The target is a UrcA family protein from Hyphomonadaceae.

Target sequence: MMFRFAALFAATALAAMPAAASTLFTAELQTPVEETTRIAAYDAIWICEADTCEAVLNRRTATVRVCKRVVEELGPINAFGTTSDPLTEDEITECNASLN

Starting antibody Fv, with VH and VL each numbered sequentially: VH: EVQLVESGGGLVQPGGSLRLSCAASGFTFSSYWMNWVRQAPGKGLEWVGEIEDKANDYTTHYAESVKGRFTISRDDSKNSLYLQMNSLKTEDTAVYYCAREISFFDSSGNLVGGFDPWGQGTTVTVSS VL: DIVMTQTPLSLSVTPGQPASISCKSSQSLLAIIGITFLNWVLQKPGQSPQRLIYEASNRFSGVPDRFSGSGSGTDFTLKISRVEAEDVGVYYCMQVLDPFTFGQGTKLEIK

The structures and binding effects here are all computed, and none is measured by experiment.

Round 1 combines VH Asn56Trp, VH Gly109Tyr and VL Ile32Glu, and the result is a large predicted loss. In the parent, meaning the best design so far, VH Asn56 hydrogen-bonds to target Arg59 and the Asn58 backbone, while VH Gly109 only grazes the target helix. VL Ile32 lies against target Ile47, Glu49, Thr52 and Glu54. The variant cannot be placed reliably. A glutamate beside those target acids is a plausible cause, though either new aromatic could contribute.

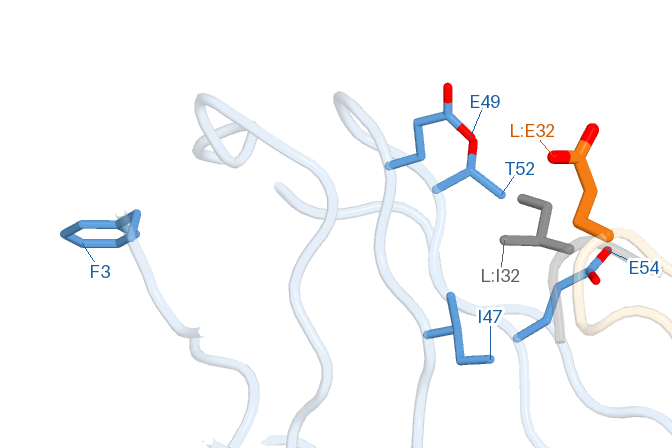
VL Ile32Glu near target Ile47, Glu49, Thr52 and Glu54, with the old side chain gray, the new one orange and target residues blue. These views use one predicted model apiece and draw its polar contacts as dashes; the text counts only contacts that most of the models share.

Round 2 tries VH Gly109Phe in CDR-H3, which scores level with the parent. The glycine brushes target Ala7, Leu8 and Ala11, and the phenylalanine finds no lasting contact despite that nonpolar neighborhood. A ring seems tolerated but unhelpful, and the glycine stays.

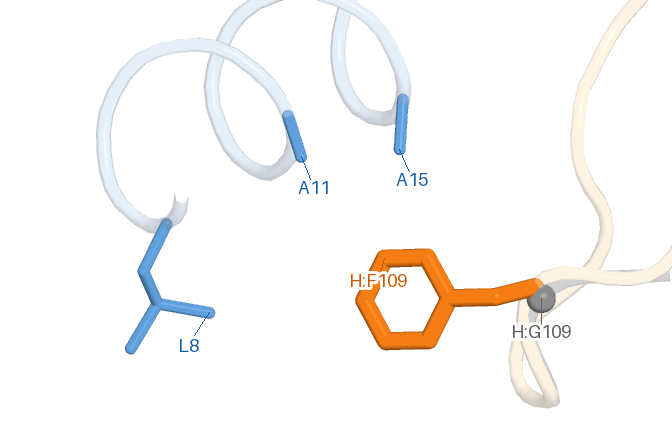
VH Gly109Phe with target Leu8, Ala11 and Ala15.

In round 3, VH Glu50Arg in CDR-H2 is far inferior by the score. The glutamate forms a salt bridge with target Arg60, and with arginine there is no dependable model of the complex. The reversal probably turns a central attraction into repulsion.

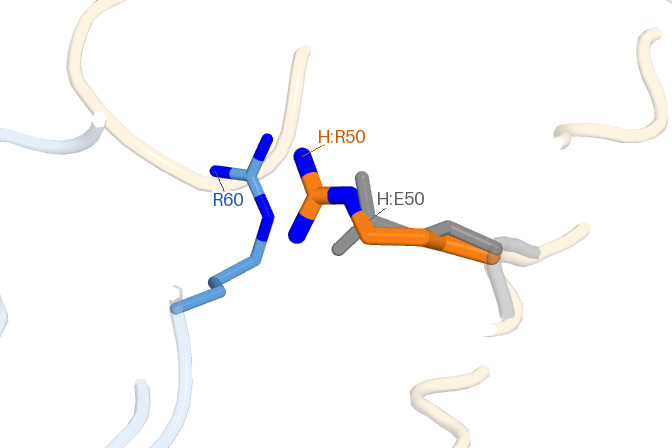
VH Glu50Arg, overlaid on the parent's pose, with target Arg60.

Round 4 pairs VH Asn56Tyr with VL Asp98Thr, for a large predicted loss. Both original residues make short polar links: the CDR-H2 asparagine to target Asn58 and Arg59, and the CDR-L3 aspartate to the backbone and side chain of target Ser84. The variant has no clear binding mode. The replacements may be unable to reproduce that hydrogen-bond geometry, but their effects cannot be separated.

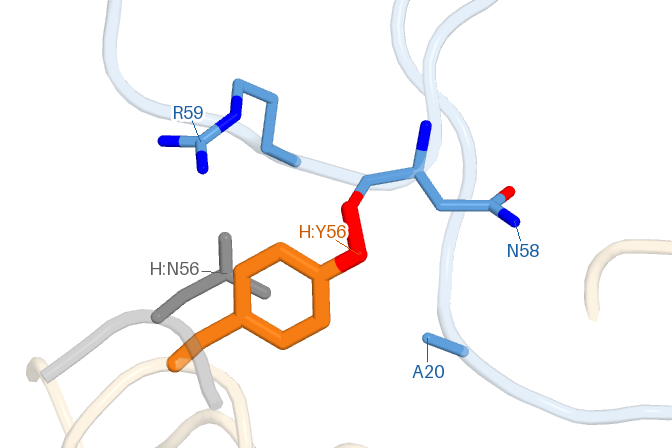
VH Asn56Tyr with target Ala20, Asn58 and Arg59.

Round 5 makes VH Ser103Gly in CDR-H3 and yields a predicted gain. The serine rests against target Ala21 and Ser22 and hydrogen-bonds to the latter, whereas glycine holds Ser22 through its own backbone. Giving up side-chain contacts may let the loop settle more comfortably against this target segment. This variant becomes the parent.

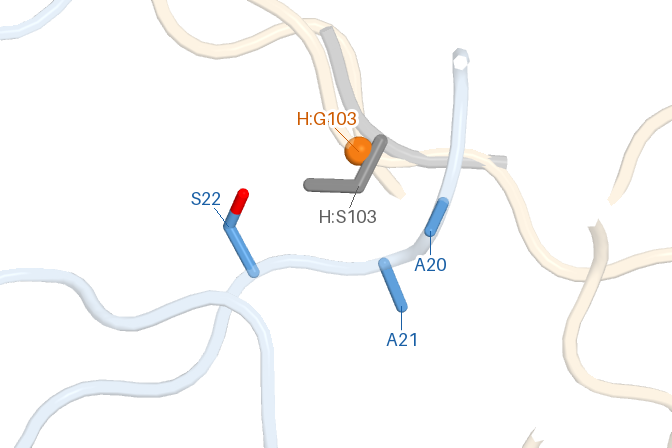
VH Ser103Gly with target Ala20, Ala21 and Ser22.

Round 6 introduces VL Ile33Lys, Phe37Val and Glu55Lys, which together are far inferior by the score. In the parent's CDR-L1, Ile33 sits on target Leu24, Ile47 and Glu54, and Phe37 also covers Leu24. VL Glu55 in CDR-L2 pairs with target Arg4. The variant's placement is uncertain, and charging a hydrophobic contact, shrinking another and reversing a salt bridge could each be responsible.

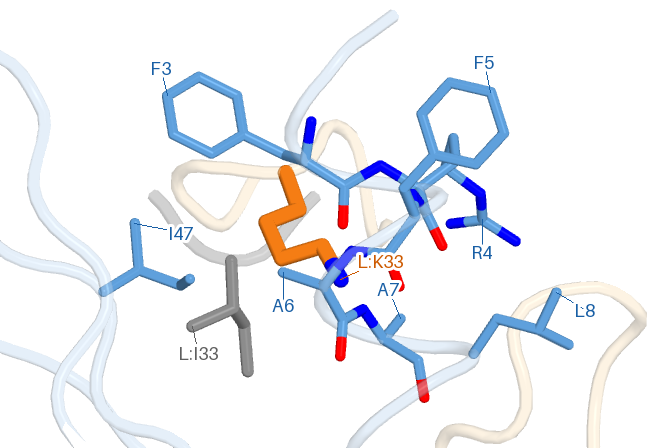
VL Ile33Lys, overlaid on the parent's pose, with target Phe3 through Leu8 and Ile47.

Round 7 brings in VH Ser31Asp and Tyr32His in CDR-H1 with VH Phe105Tyr in CDR-H3, and is superior by the score. VH residue 31 trades packing on target Pro18 for a glancing approach to Ala20, and VH residue 32 lets go of target Ala19. Where the phenylalanine lies on target Ala11, Leu14 and Val56, the tyrosine only skims Leu14 and Val56. The bond from VH Gly103 to target Ser22 also goes. These thinner contacts do not explain the gain, but all three mutations carry forward.

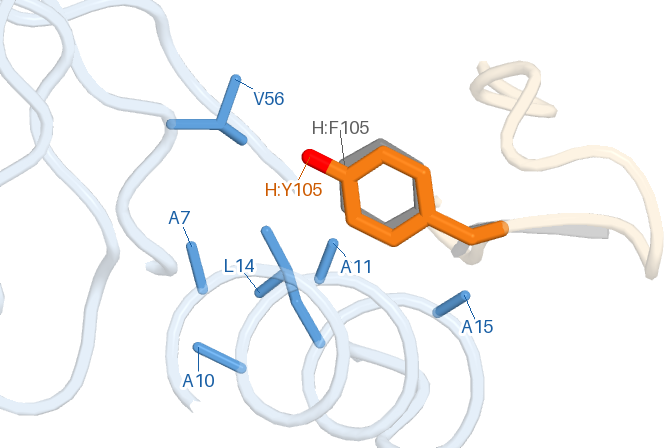
VH Phe105Tyr with target Ala7, Ala10, Ala11, Leu14 and Val56.

With VL Ile33Asp alone, round 8 gives a large predicted loss. The isoleucine touches target Leu24, Ile47 and Glu54 and bonds to Glu54 through its backbone. Aspartate keeps only Ile47, which neighboring VL Ile32 now touches too. A carboxylate probably suits this site badly, since it covers nonpolar surface poorly and brings negative charge toward a target glutamate.

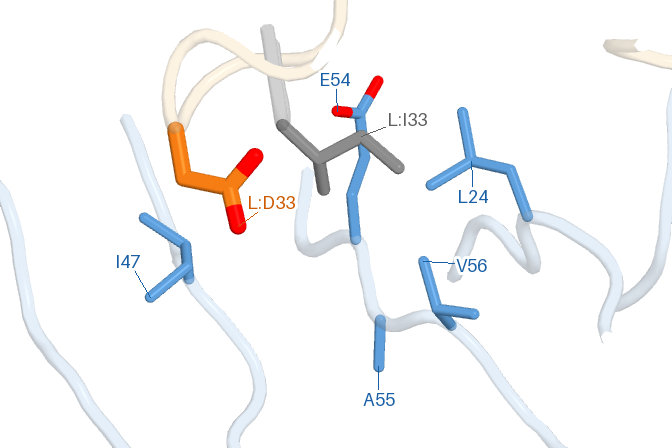
VL Ile33Asp with target Leu24, Ile47, Glu54 and Val56.

Round 9 tests VH His32Met with VH Gly103Leu, and the pair is far inferior by the score. Methionine reaches target Ala19, where histidine has no stable partner. Leucine packs against target Ala21 and Ser22, but the main-chain bond that glycine makes with target Ala20 shifts to Ala19, and VH Glu52 loses its bond to the target Arg60 backbone. The added packing may come at the price of a displaced interface.

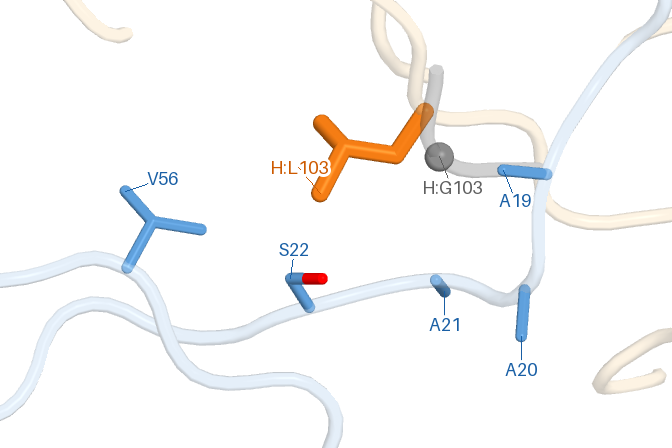
VH Gly103Leu with target Ala19 through Ser22 and Val56.

In round 10, VH Gly103Val plus VL Ala31Pro produces a predicted loss. Valine exchanges the main-chain bond with target Ala20 for packing on Ala21 and Ser22, while proline meets target Leu24 as alanine does. Elsewhere, VL Phe37 leaves Leu24, and VH Glu52 loses its packing on target Arg60 and its bond to Thr61. Either a branched side chain in CDR-H3 or a stiffer CDR-L1 could cause this.

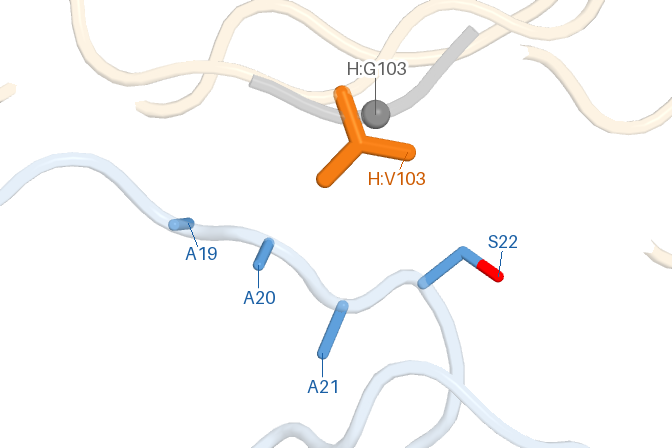
VH Gly103Val with target Ala19 through Ser22.

Round 11 tries VH Gly103Asp by itself, and it is inferior by the score. Aspartate recovers the starting serine's contacts with target Ala21 and Ser22, hydrogen bonds included, but lacks the main-chain bond to Ala20. Serine and aspartate each trail glycine in a direct comparison, which suggests that close backbone approach or flexibility matters more here than side-chain bonding.

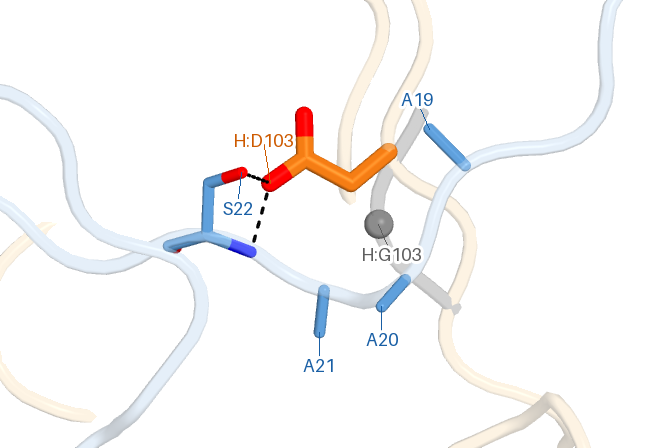
VH Gly103Asp with target Ala19 through Ser22.

Round 12 combines VH Glu50Asp, VL Ile32Ala and VL Phe100Asp, and the predicted loss is large. The shorter VH acid still pairs with target Arg60, and VL Asp100 adds a salt bridge where phenylalanine hardly reaches. VL Ala32 keeps its backbone bond to target Glu54 but gives up packing on Glu49, Thr52 and Glu54. VL Ile33 gains target Val56 and loses its own bond to Glu54. Weaker CDR-L1 packing or crowding of acids could outweigh the new ion pair.

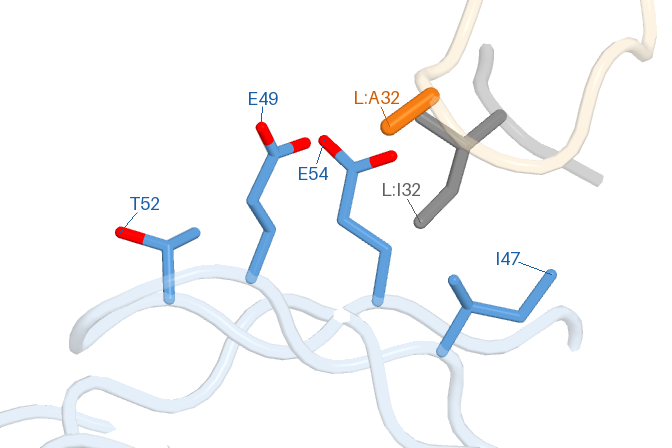
VL Ile32Ala with target Ile47, Glu49, Thr52 and Glu54.

Round 13 makes the reversion VH Tyr105Phe, leaving the score essentially unchanged. Phenylalanine sits more fully on target Val56, VH Gly103 regains its bond to target Ser22, and VH Phe104 meets target Ala19. The hydroxyl appears dispensable, so the gain in round 7 probably owes more to one or both CDR-H1 mutations. The parent keeps tyrosine.

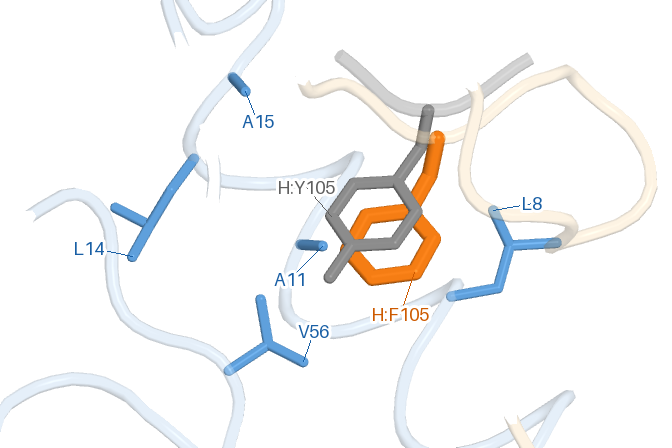
VH Tyr105Phe with target Leu8, Ala11, Leu14 and Val56.

Round 14 introduces VH Glu52Trp, VH Ile102Met and VL Ile33His, a set that is far inferior by the score. In the parent, VH Glu52 hydrogen-bonds to target Thr61 and the Arg60 backbone, VH Ile102 grazes target Ala20 and Ala21, and VL Ile33 covers target Leu24 and Ile47. No trustworthy complex emerges for the variant. A bulky indole at the polar site and a polar ring at the hydrophobic one are the likelier culprits.

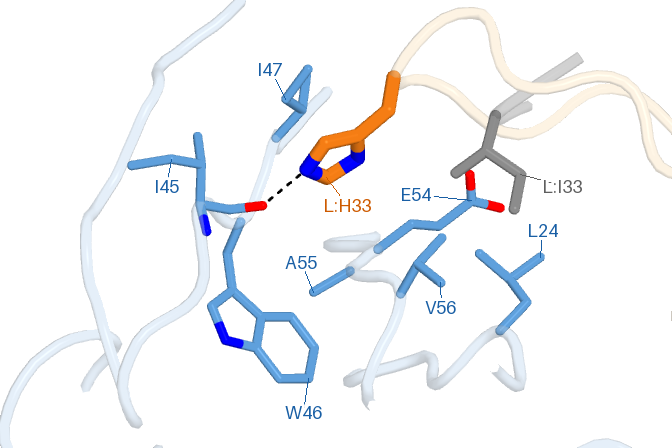
VL Ile33His with target Leu24, Ile47, Glu54 and Val56.

Round 15 pairs VH Ile102Val with VH Gly113Lys, both in CDR-H3, for a predicted gain. Valine, like isoleucine, only brushes target Ala20 and Ala21. Lysine reaches the backbone of target Ser22 from a previously idle position. It also lies near the like charge of target Arg60, which gains a salt bridge to VL Asp98, so the surrounding acids may offset the repulsion. The contacts point toward the lysine, but neither mutation is tested alone. Both enter the parent.

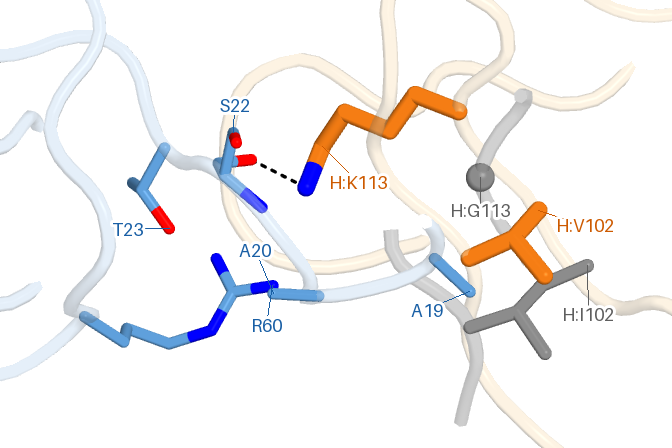
VH Gly113Lys and Ile102Val with target Ala19, Ala20, Ser22, Thr23 and Arg60.

In round 16, VH Val112Pro with VL Pro99Phe is inferior by the score. Neither residue at VH 112 engages the target. In CDR-L3, phenylalanine packs against target Arg60, which proline only skims, and VH Tyr105 picks up target Val56. However, VH Glu52 loses its bonds to target Arg60 and Thr61, and framework VH His61 loses its bond to Thr61. That polar network may be worth more than the new packing.

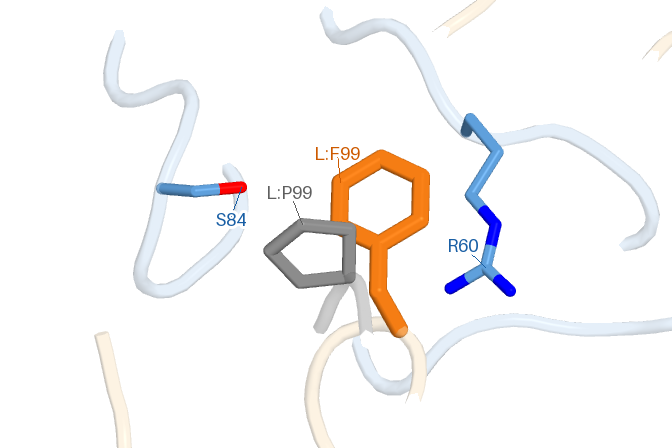
VL Pro99Phe with target Arg60 and Ser84.

Round 17 tries VH Phe104Lys, VL Phe60Leu and VL Pro99Phe, and comes out about even with the parent, which is retained. VH residue 104 gives up target Ala19 for a faint touch on Ser22, and VL residue 60 stays out of the interface. VL Phe99 again meets target Arg60, while the bonds from VH Glu52 and His61 to target Thr61 disappear, as does the VL Asp98 salt bridge. The contacts do not explain the neutral outcome, and they caution against blaming round 16 on the Thr61 bonds alone.

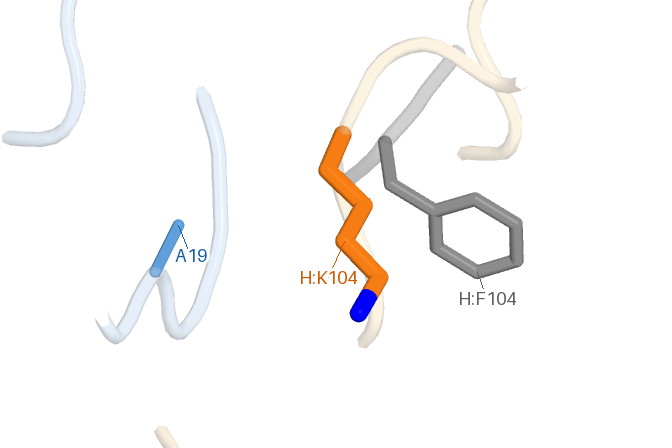
VH Phe104Lys with target Ala19.

Round 18 makes VH Gly103Gln, Phe104Tyr and Lys113Arg, with a large predicted loss. Glutamine contacts target Ser22 in place of the main-chain bond to Ala20, tyrosine drops the contact with target Ala19, and VH Glu52 loses its bond to target Thr61. Arginine behaves much as lysine does. Replacing the glycine is the natural suspect given the earlier rounds, although this variant does not isolate it.

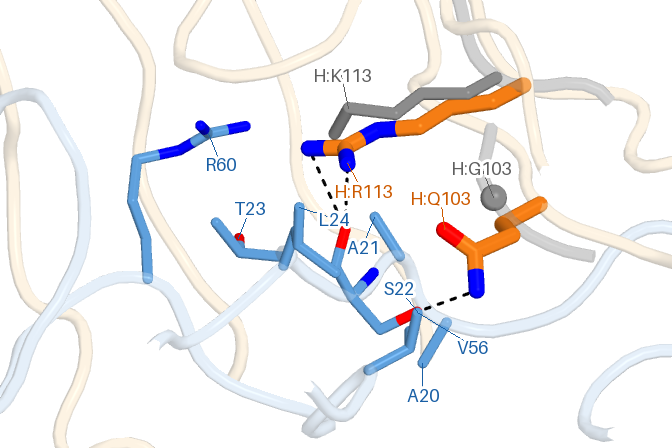
VH Gly103Gln and Lys113Arg with target Ala20 through Leu24, Val56 and Arg60.

The best design overall comes from round 15 and is far superior to the start by the score, with a confidently modelled interface. It carries VH Ser31Asp, Tyr32His, Ile102Val, Ser103Gly, Phe105Tyr and Gly113Lys, and its VL is unchanged.

Final sequence: VH: EVQLVESGGGLVQPGGSLRLSCAASGFTFSDHWMNWVRQAPGKGLEWVGEIEDKANDYTTHYAESVKGRFTISRDDSKNSLYLQMNSLKTEDTAVYYCAREVGFYDSSGNLVKGFDPWGQGTTVTVSS VL: DIVMTQTPLSLSVTPGQPASISCKSSQSLLAIIGITFLNWVLQKPGQSPQRLIYEASNRFSGVPDRFSGSGSGTDFTLKISRVEAEDVGVYYCMQVLDPFTFGQGTKLEIK

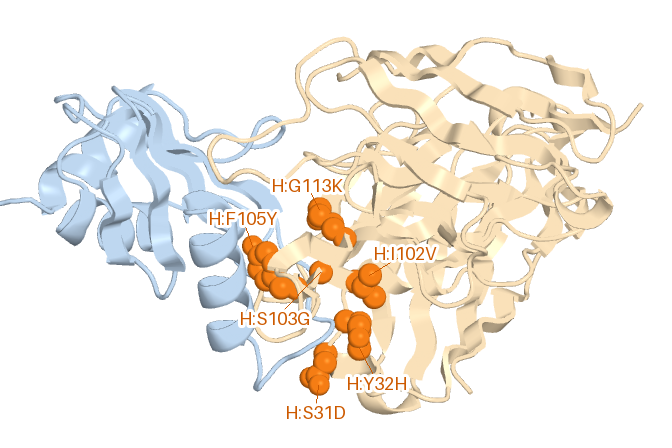
The final complex, with the target pale blue, the binder pale orange and side chains that differ from the start as orange spheres.

The predictions favor a binder that surrounds target Arg60 with acids, here VH Glu50, VH Glu101 and VL Asp98, and lays the ring of VH Trp33 alongside. Polar side chains at VH Glu52, Asn56 and His61 hydrogen-bond along the target loop from Asn58 to Thr61. A second patch calls for hydrophobic residues: VL Ile32 and Ile33 cover target Ile47 while their backbones bond to Glu54, and VL Ala31, Ile33, Phe37 and Leu97 gather around target Leu24. VL Glu55 supplies an acid for target Arg4.

Against target Ala19 through Ser22, the models favor recognition of the backbone. Glycine is preferred at VH 103, and in the final model VH His32 and Lys113 bond to the main chain of target Ala19 and Ser22, respectively. Either phenylalanine or tyrosine serves at VH 105, by the target helix.

The predictions argue most directly against a positive charge at VH 50, an acid at VL 33 and a side chain at VH 103. Combined mutations also cast suspicion on large aromatics at VH 52 and 56, and on shrinking the hydrophobic CDR-L1 residues or making them polar. Extra contacts are a poor guide by themselves, since several variants add packing or a salt bridge and still show a predicted loss.